Researcher: The target is an Hpt domain-containing protein from Desulfobacterales: MPMNLSNMAEKLGLDVKECEEILNLFIDTTVSDLDTLGRGIQDEDASLVVQSSHSIKGASANLGFQEISSAARGIEMKARQGILAGAREAADVIRHQLESLKEVRNP

The starting binder is a nanobody, numbered sequentially along its chain: EVQLVESGGGVVQPGGSLRLSCVASRITVSDKVMAWYRQTPGNQRDWLATILSNGGTVYADSVKGRFTVSRDNAKNTVYLQMNSLRPEDTALYYCRDVFGNYWGQGTLVTVSS

The two are predicted to dock like this:
Amino acid sequence: MPMNLSNMAEKLGLDVKECEEILNLFIDTTVSDLDTLGRGIQDEDASLVVQSSHSIKGASANLGFQEISSAARGIEMKARQGILAGAREAADVIRHQLESLKEVRNP
Amino acid sequence: EVQLVESGGGVVQPGGSLRLSCVASRITVSDKVMAWYRQTPGNQRDWLATILSNGGTVYADSVKGRFTVSRDNAKNTVYLQMNSLRPEDTALYYCRDVFGNYWGQGTLVTVSS
Repeated sequence: MPMNLSNMAEKLGLDVKECEEILNLFIDTTVSDLDTLGRGIQDEDASLVVQSSHSIKGASANLGFQEISSAARGIEMKARQGILAGAREAADVIRHQLESLKEVRNP
Repeated sequence: EVQLVESGGGVVQPGGSLRLSCVASRITVSDKVMAWYRQTPGNQRDWLATILSNGGTVYADSVKGRFTVSRDNAKNTVYLQMNSLRPEDTALYYCRDVFGNYWGQGTLVTVSS
């Protein structure tokens, strides 16, 4: 469900400008973490996948992005066991959700 | 009870530098969105800088390039490095756990010749 920047700011207890800057930062850092995660999958480096998915999980949870946080948590849990199966698909879900967040920024 | 204790304020000449510290208890700063604000008498608190749990940082236009927020997870401490200080930076500086809505007591910075 899309929401606008004003509604997000109210929900988070932020002014609109502060919220916009935090959203931009979250998007940029999560894209970077997803790139790192993708390299981890490609290189079969479970530790790198754990680190990047943990980062996404924490940031998204604090901002209330439940779908992103849940997908990142799933990746992290499996990666801690050395299991990377399904990680690419879950990362694609996160990337799709980021596109929706970009639309909140530019309604 | 969550406590945030700011320190490092003082009197400094224009163009000088100060580093503020915010030591936290009962929360883990690396799990939180932490921010710095300042307030002059009779005015609302102005947002300055935020550090996300993933380490990303964002700044208000008035301080970009002069102020840097960072943290030391081992010390459970958030910092604000303030460079090129100006008289208009004179204020009481607060740190905040943004979504927990906990504030410190503030530390006073005076920029005066």

Where do they meet?

Modeller: At a largely helical surface. The binder's framework Tyr37 and Trp47 meet target Glu18, with Trp47 also reaching Glu21. Its CDR2 loop covers target Glu21, Ile22, Leu25 and Thr29, while CDR1 and CDR3 converge on target Asn62. All structures and binding effects here are computed, not measured.

Researcher: The first trial changes binder Asn54 to Thr and Val58 to Ile, both in CDR2.

Modeller: It comes out behind the starting design in the prediction. Asn54 hydrogen-bonds to target Thr29, and Val58 rests against Glu21 and Leu25. The variant has no reliable placement, so its contacts are unknown. The starting design remains the incumbent, the best so far.

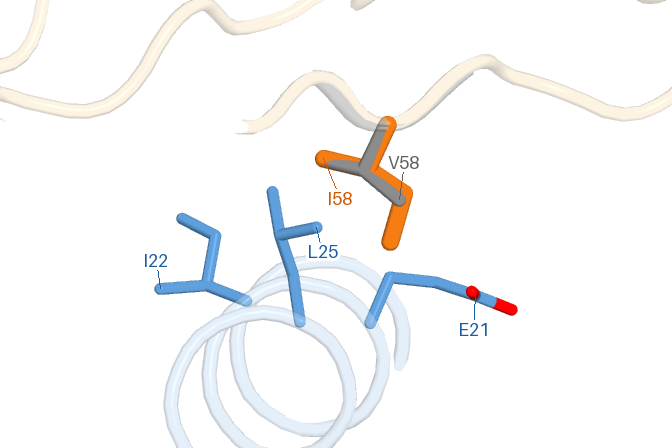
Val58 to Ile, overlaid on the earlier pose near target Glu21, Ile22 and Leu25, with the old side chain gray, the new orange and target residues blue. The close-ups each come from a single predicted structure, whose polar contacts are dashed; the text counts only contacts that most of the models share.

Researcher: What about Lys32 to Ser in CDR1, with Val98 to Ile in CDR3?

Modeller: That pair is predicted to bind much better and becomes the incumbent. Position 32 only grazes target Asn62 either way. Val98 scarcely reaches target Leu14, whereas Ile98, one carbon larger, nestles against it. That hydrophobic contact is a plausible cause, although Ser32 may contribute.

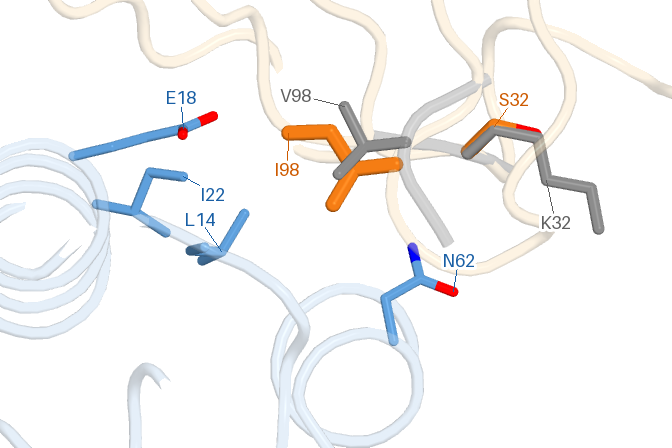
Val98 to Ile and Lys32 to Ser, with target Leu14, Glu18, Ile22 and Asn62.

Researcher: Next, Ser32 to Ile, and Leu52 to Ile in CDR2.

Modeller: The calculation disfavors them. Position 32 stays marginal. Leu52 lies against target Leu25 and Phe26, but Ile52, branching nearer the backbone, keeps only Leu25. Binder Val58 gains contact with Ile22, apparently without compensating.

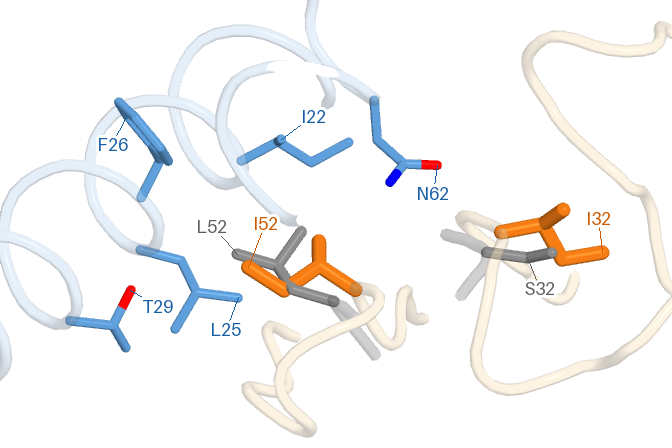
Leu52 to Ile and Ser32 to Ile, with target Ile22, Leu25, Phe26, Thr29 and Asn62.

Researcher: And Gly56 to Val in CDR2, with Ile98 to Lys?

Modeller: Far inferior by the score, with no dependable pose. Gly56 only skims target Leu25 and Thr29, but valine could restrict the loop's shape. Lysine would put a charge where Ile98 meets the nonpolar Leu14.

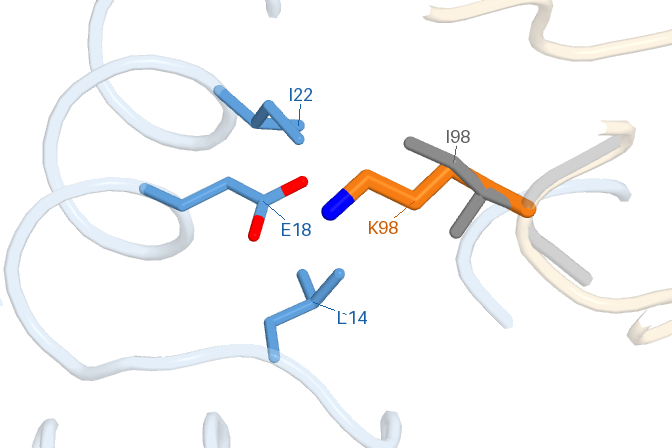
Ile98 to Lys, overlaid on the earlier pose near target Leu14, Glu18 and Ile22.

Researcher: Suppose Leu52 goes to Gly and Asn54 to Tyr.

Modeller: This is predicted to be strongly deleterious, and the binder's position becomes uncertain. Glycine removes the side chain covering target Leu25 and Phe26. Tyrosine may be too bulky where Asn54 bonds to Thr29 and touches Ala59.

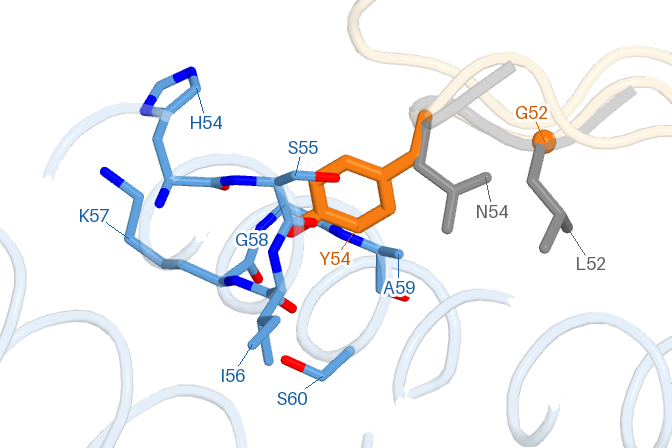
Asn54 to Tyr and Leu52 to Gly, overlaid on the earlier pose beside target residues His54 through Ser60.

Researcher: How do Ser32 to Leu and Asn54 to Ser fare?

Modeller: They fall far behind in the prediction, without a trustworthy pose. Ser32 has little contact to lose. Serine at 54 is polar but shorter than asparagine, so it may not reach target Thr29.

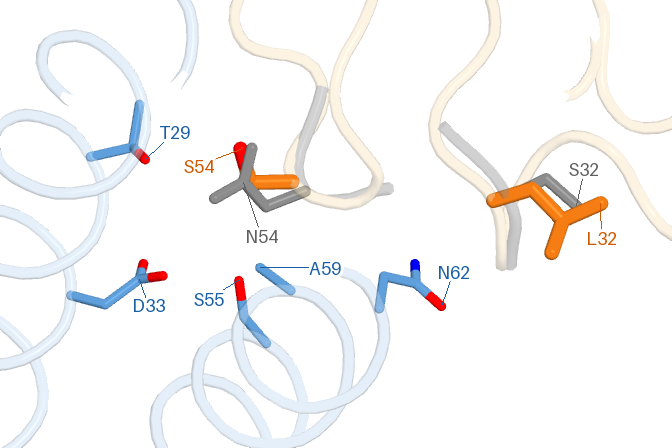
Asn54 to Ser and Ser32 to Leu, overlaid on the earlier pose near target Thr29, Ala59 and Asn62.

Researcher: Then Ser32 to Tyr with Val58 to His?

Modeller: The variant is predicted to bind much worse and cannot be placed reliably. Histidine puts a polar ring where compact Val58 meets target Glu21 and Leu25, and tyrosine adds bulk near Asn62. Either could be responsible.

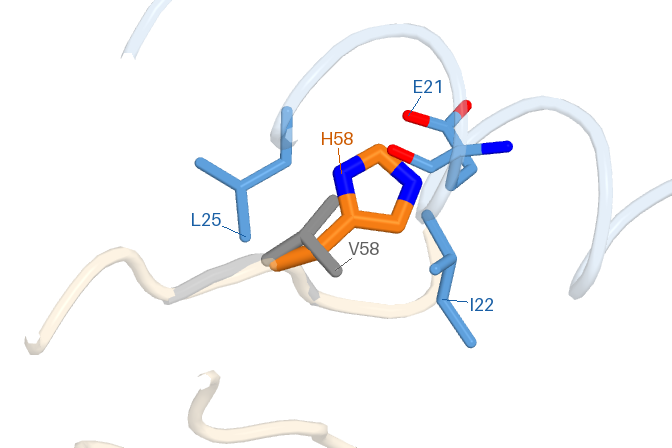
Val58 to His, overlaid on the earlier pose near target Glu21, Ile22 and Leu25.

Researcher: Take Leu52 to Ile with its neighbor Ser53 to Thr.

Modeller: The result is inferior by the score. Ile52 again misses target Phe26. Ser53 hydrogen-bonds to Asn62 and the backbone of Ala59, while Thr53 keeps only the Ala59 bond. Binder Asn54 also loses touch with Ala59, suggesting that the added branching fits less closely.

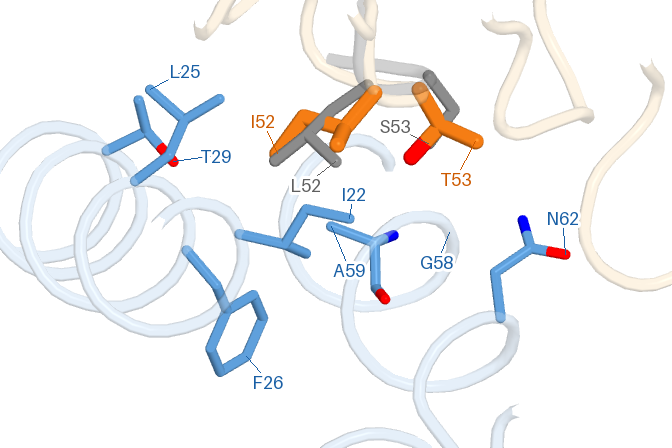
Leu52 to Ile and Ser53 to Thr, with target Leu25, Phe26, Ala59 and Asn62.

Researcher: What of Ser53 to Asn, plus Phe99 to His in CDR3?

Modeller: The calculation strongly favors this pair, making it the incumbent. Asn53 gives up target Asn62 but bonds to the backbones of Ser55 and Ala59 and lies against Gly58 and Ala59. Phe99 touches Leu12, Asn62 and Leu63; His99 keeps only Asn62, but its polar ring bonds to that residue's backbone.

Elsewhere in the binder, Val33 gains a backbone hydrogen bond to Asn62, Asn54 shifts its packing from Ala59 to Thr29, and Leu52 loses Phe26. The new polar contacts seem to outweigh the losses, though neither substitution can be credited alone.

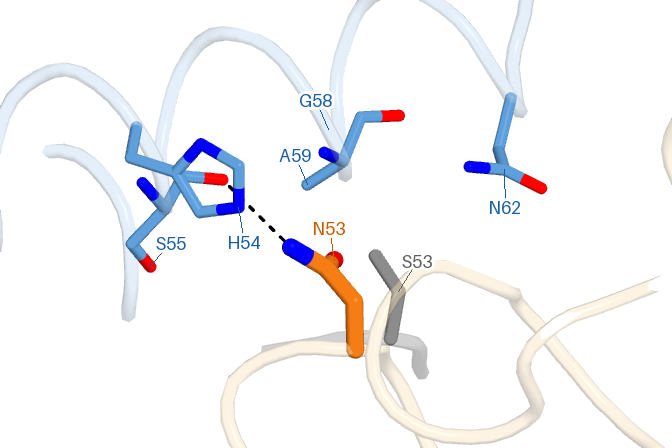
Ser53 to Asn, with target Ser55, Gly58, Ala59 and Asn62.

Researcher: Now Asn54 to Leu and His99 to Tyr.

Modeller: These are heavily disfavored by the calculation, and no credible pose emerges. Leucine's side chain cannot reproduce the hydrogen bond to target Thr29. Tyrosine is longer than histidine and may not preserve the bond to Asn62's backbone.

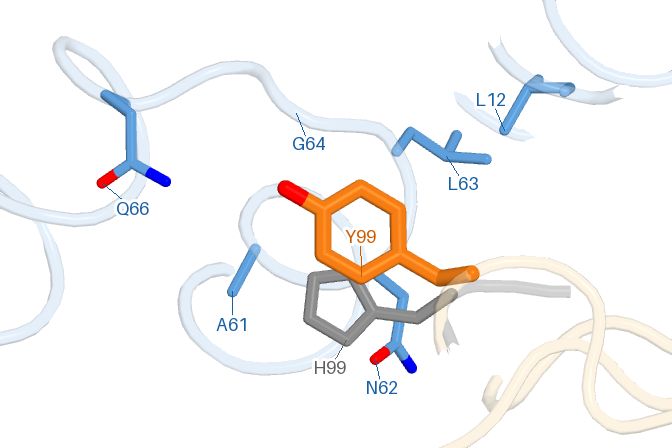
His99 to Tyr, with target Leu12, Asn62 and Leu63.

Researcher: And Leu52 to Arg, with Ile98 back to Val?

Modeller: They are predicted to bind far worse. The binder adopts another pose: position 52 moves from target Leu25 to Leu14, and position 98 leaves Leu14 to brush Glu18 and Glu21. A long, charged arginine probably suits the original hydrophobic patch poorly, and valine offers less reach.

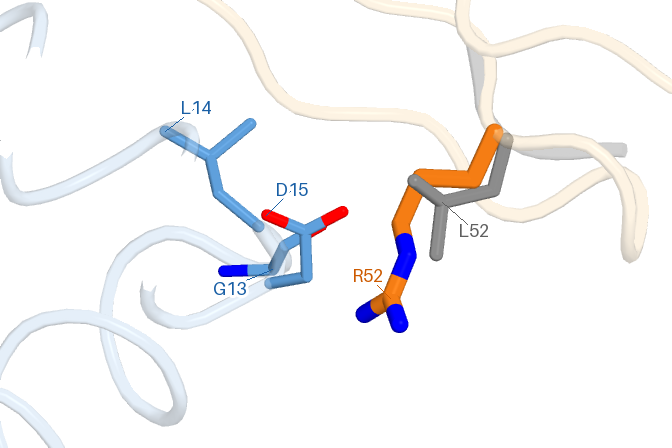
Leu52 to Arg, with the old binder overlaid on the new pose near target Gly13, Leu14 and Asp15.

Researcher: What happens with Val33 to Ala in CDR1 and Asn53 back to Ser?

Modeller: This comes out ahead in the prediction and takes over as incumbent. Ala33 loses valine's packing and backbone bond with target Asn62. Ser53 keeps the Ala59 backbone bond but relinquishes Ser55 and Gly58. Binder Leu52 regains Phe26, which may help, but the contacts do not fully explain the gain.

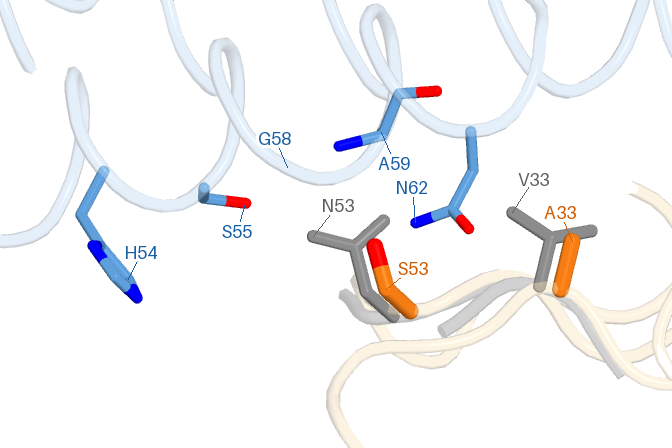
Asn53 to Ser and Val33 to Ala, with target Ser55, Gly58, Ala59 and Asn62.

Researcher: Consider Leu52 to Ile with Ser53 to Glu.

Modeller: By the score, it is greatly inferior. Ile52 lacks the contact with target Phe26. Glu53 touches and hydrogen-bonds to Asn62 but abandons Ala59's backbone, perhaps because a carboxylate cannot donate a hydrogen bond as serine can.

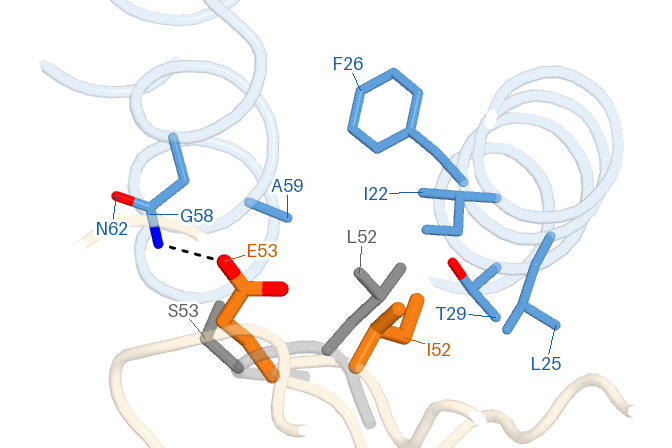
Leu52 to Ile and Ser53 to Glu, with target Leu25, Phe26, Ala59 and Asn62.

Researcher: How about Ser32 to His, and Thr57 to Phe in CDR2?

Modeller: The prediction puts them behind. Before and after, position 32 only grazes target Asn62 and position 57 only grazes Leu25. Binder Ala33 even gains a backbone bond to Asn62, so the contacts leave this decline unexplained.

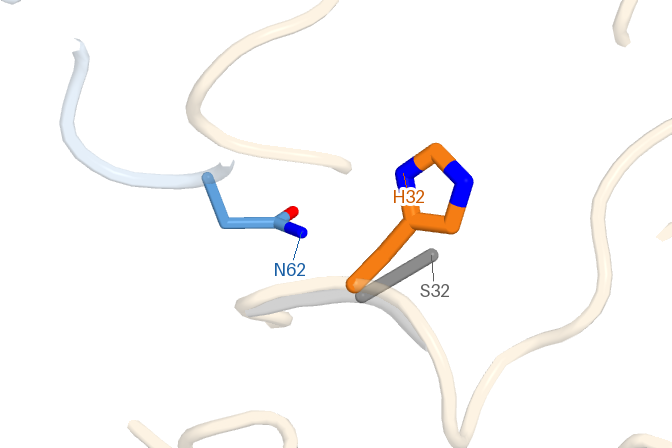
Ser32 to His, beside target Asn62.

Researcher: And Leu52 to Ile with Thr57 to Val?

Modeller: That combination is predicted to be markedly deleterious. Ile52 retains target Leu25 without Phe26. Val57 stays as peripheral as threonine, although losing the hydroxyl might affect the loop itself.

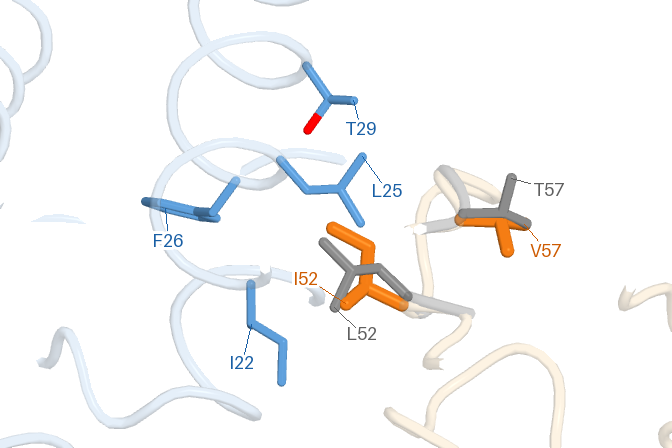
Leu52 to Ile and Thr57 to Val, with target Ile22, Leu25, Phe26 and Thr29.

Researcher: What about Leu52 to Val and Ser53 to Asn?

Modeller: The pair lands well behind in the prediction. The shorter Val52 misses target Phe26, and Asn53 touches Ala59 without serine's hydrogen bond, though binder Trp47 gains a bond to Glu18. Asn53 appeared in an earlier incumbent, so its value probably depends on its neighbors.

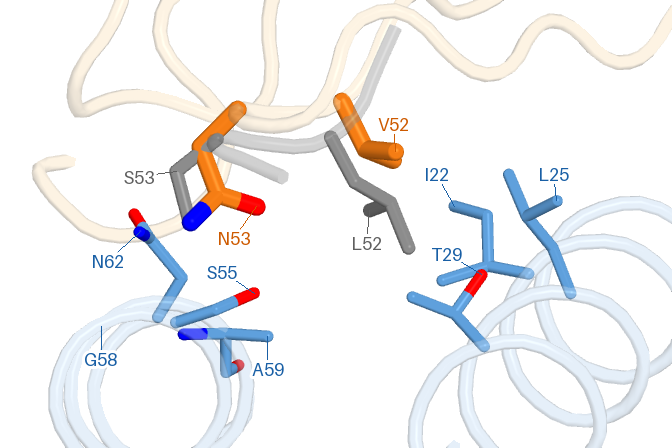
Ser53 to Asn and Leu52 to Val, with target Leu25, Ser55, Ala59 and Asn62.

Researcher: Next, Asp31 to Asn in CDR1 and Arg96 to Tyr in CDR3.

Modeller: The calculation sharply disfavors them and yields no firm placement. Arg96 hydrogen-bonds to the backbones of target Leu12 and Gly13, an arrangement tyrosine is unlikely to copy. Asp31 bonds to Asn62 through its own backbone, which asparagine could in principle preserve.

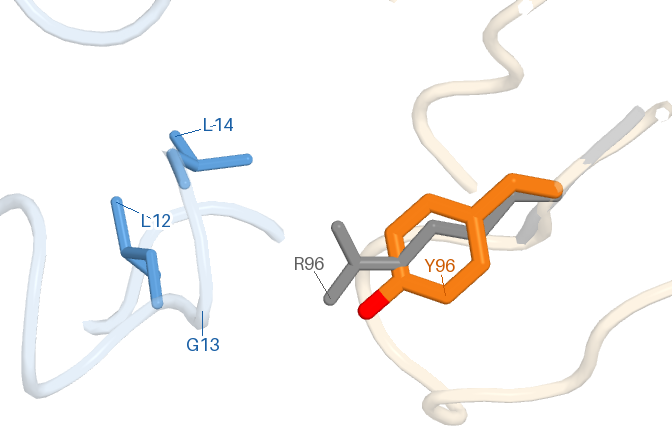
Arg96 to Tyr, overlaid on the earlier pose near target Leu12, Gly13 and Leu14.

Researcher: Then Thr50 to Ile in CDR2, with Ile98 to Met?

Modeller: Much worse binding is predicted, with the pose unresolved. Thr50 sits against target Ile22 and Ile98 against Leu14. Both replacements are hydrophobic, so shape may matter: isoleucine is bulkier than threonine, and methionine is longer and more flexible than isoleucine.

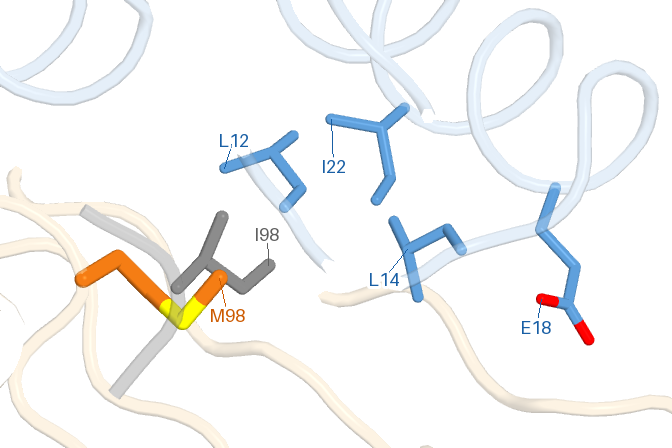
Ile98 to Met, with target Leu12, Leu14, Glu18 and Ile22.

Researcher: And Asp31 to Asn with Leu52 to Asp?

Modeller: They are far inferior by the score and lack a convincing pose. Aspartate would bring a charge against target Leu25 and Phe26, a likely penalty. Asn31's effect beside Asn62 cannot be separated from it.

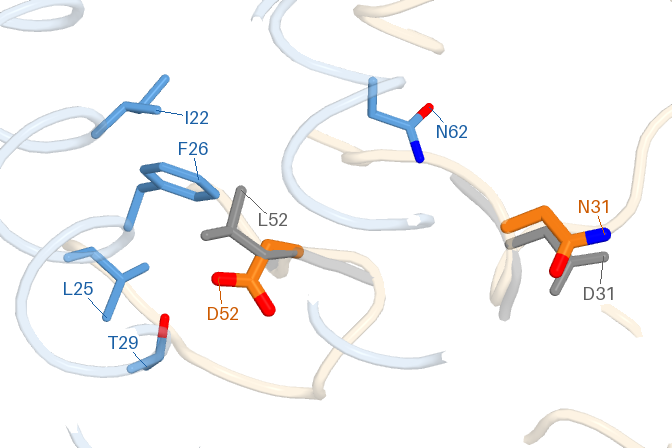
Leu52 to Asp and Asp31 to Asn, overlaid on the earlier pose near target Leu25, Phe26 and Asn62.

Researcher: Which design is best overall?

Modeller: The one carrying Lys32 to Ser, Val33 to Ala, Val98 to Ile and Phe99 to His. It has a confidently modelled interface and is predicted to bind much better than the start.

Its sequence is: EVQLVESGGGVVQPGGSLRLSCVASRITVSDSAMAWYRQTPGNQRDWLATILSNGGTVYADSVKGRFTVSRDNAKNTVYLQMNSLRPEDTALYYCRDIHGNYWGQGTLVTVSS

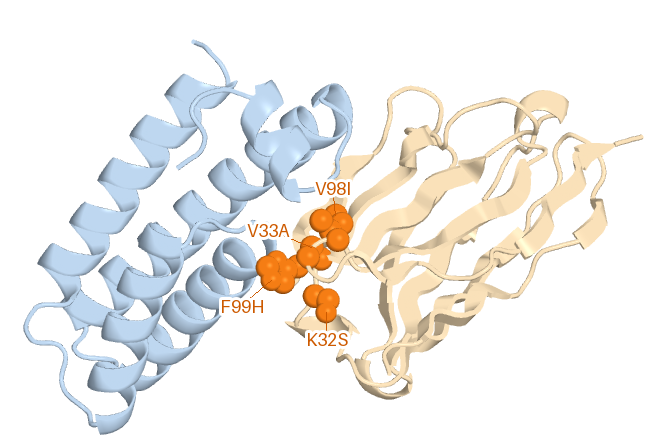
The whole final complex, with the target pale blue, the binder pale orange and side chains that differ from the start as orange spheres.

Researcher: So what does this target want from a binder?

Modeller: The predictions favor closely fitted hydrophobic side chains: binder Leu52 against target Leu25 and Phe26, Ile98 against Leu14, and Val58 against Glu21 and Leu25. Thr50 covers target Ile22, while framework Tyr37 and Trp47 hold Glu18.

Around these, they favor hydrogen bonds from binder Asn54 to target Thr29, Ser53 to Ala59's backbone, Arg96 to the backbones of Leu12 and Gly13, and Asp31's backbone to Asn62. His99 also rests against Asn62, with small residues at binder positions 32 and 33.

They argue against replacing Leu52 or Asn54, putting charge at 52 or 98, and adding bulk at 32 or 58. Since substitutions come in pairs throughout, each of these preferences is an inference.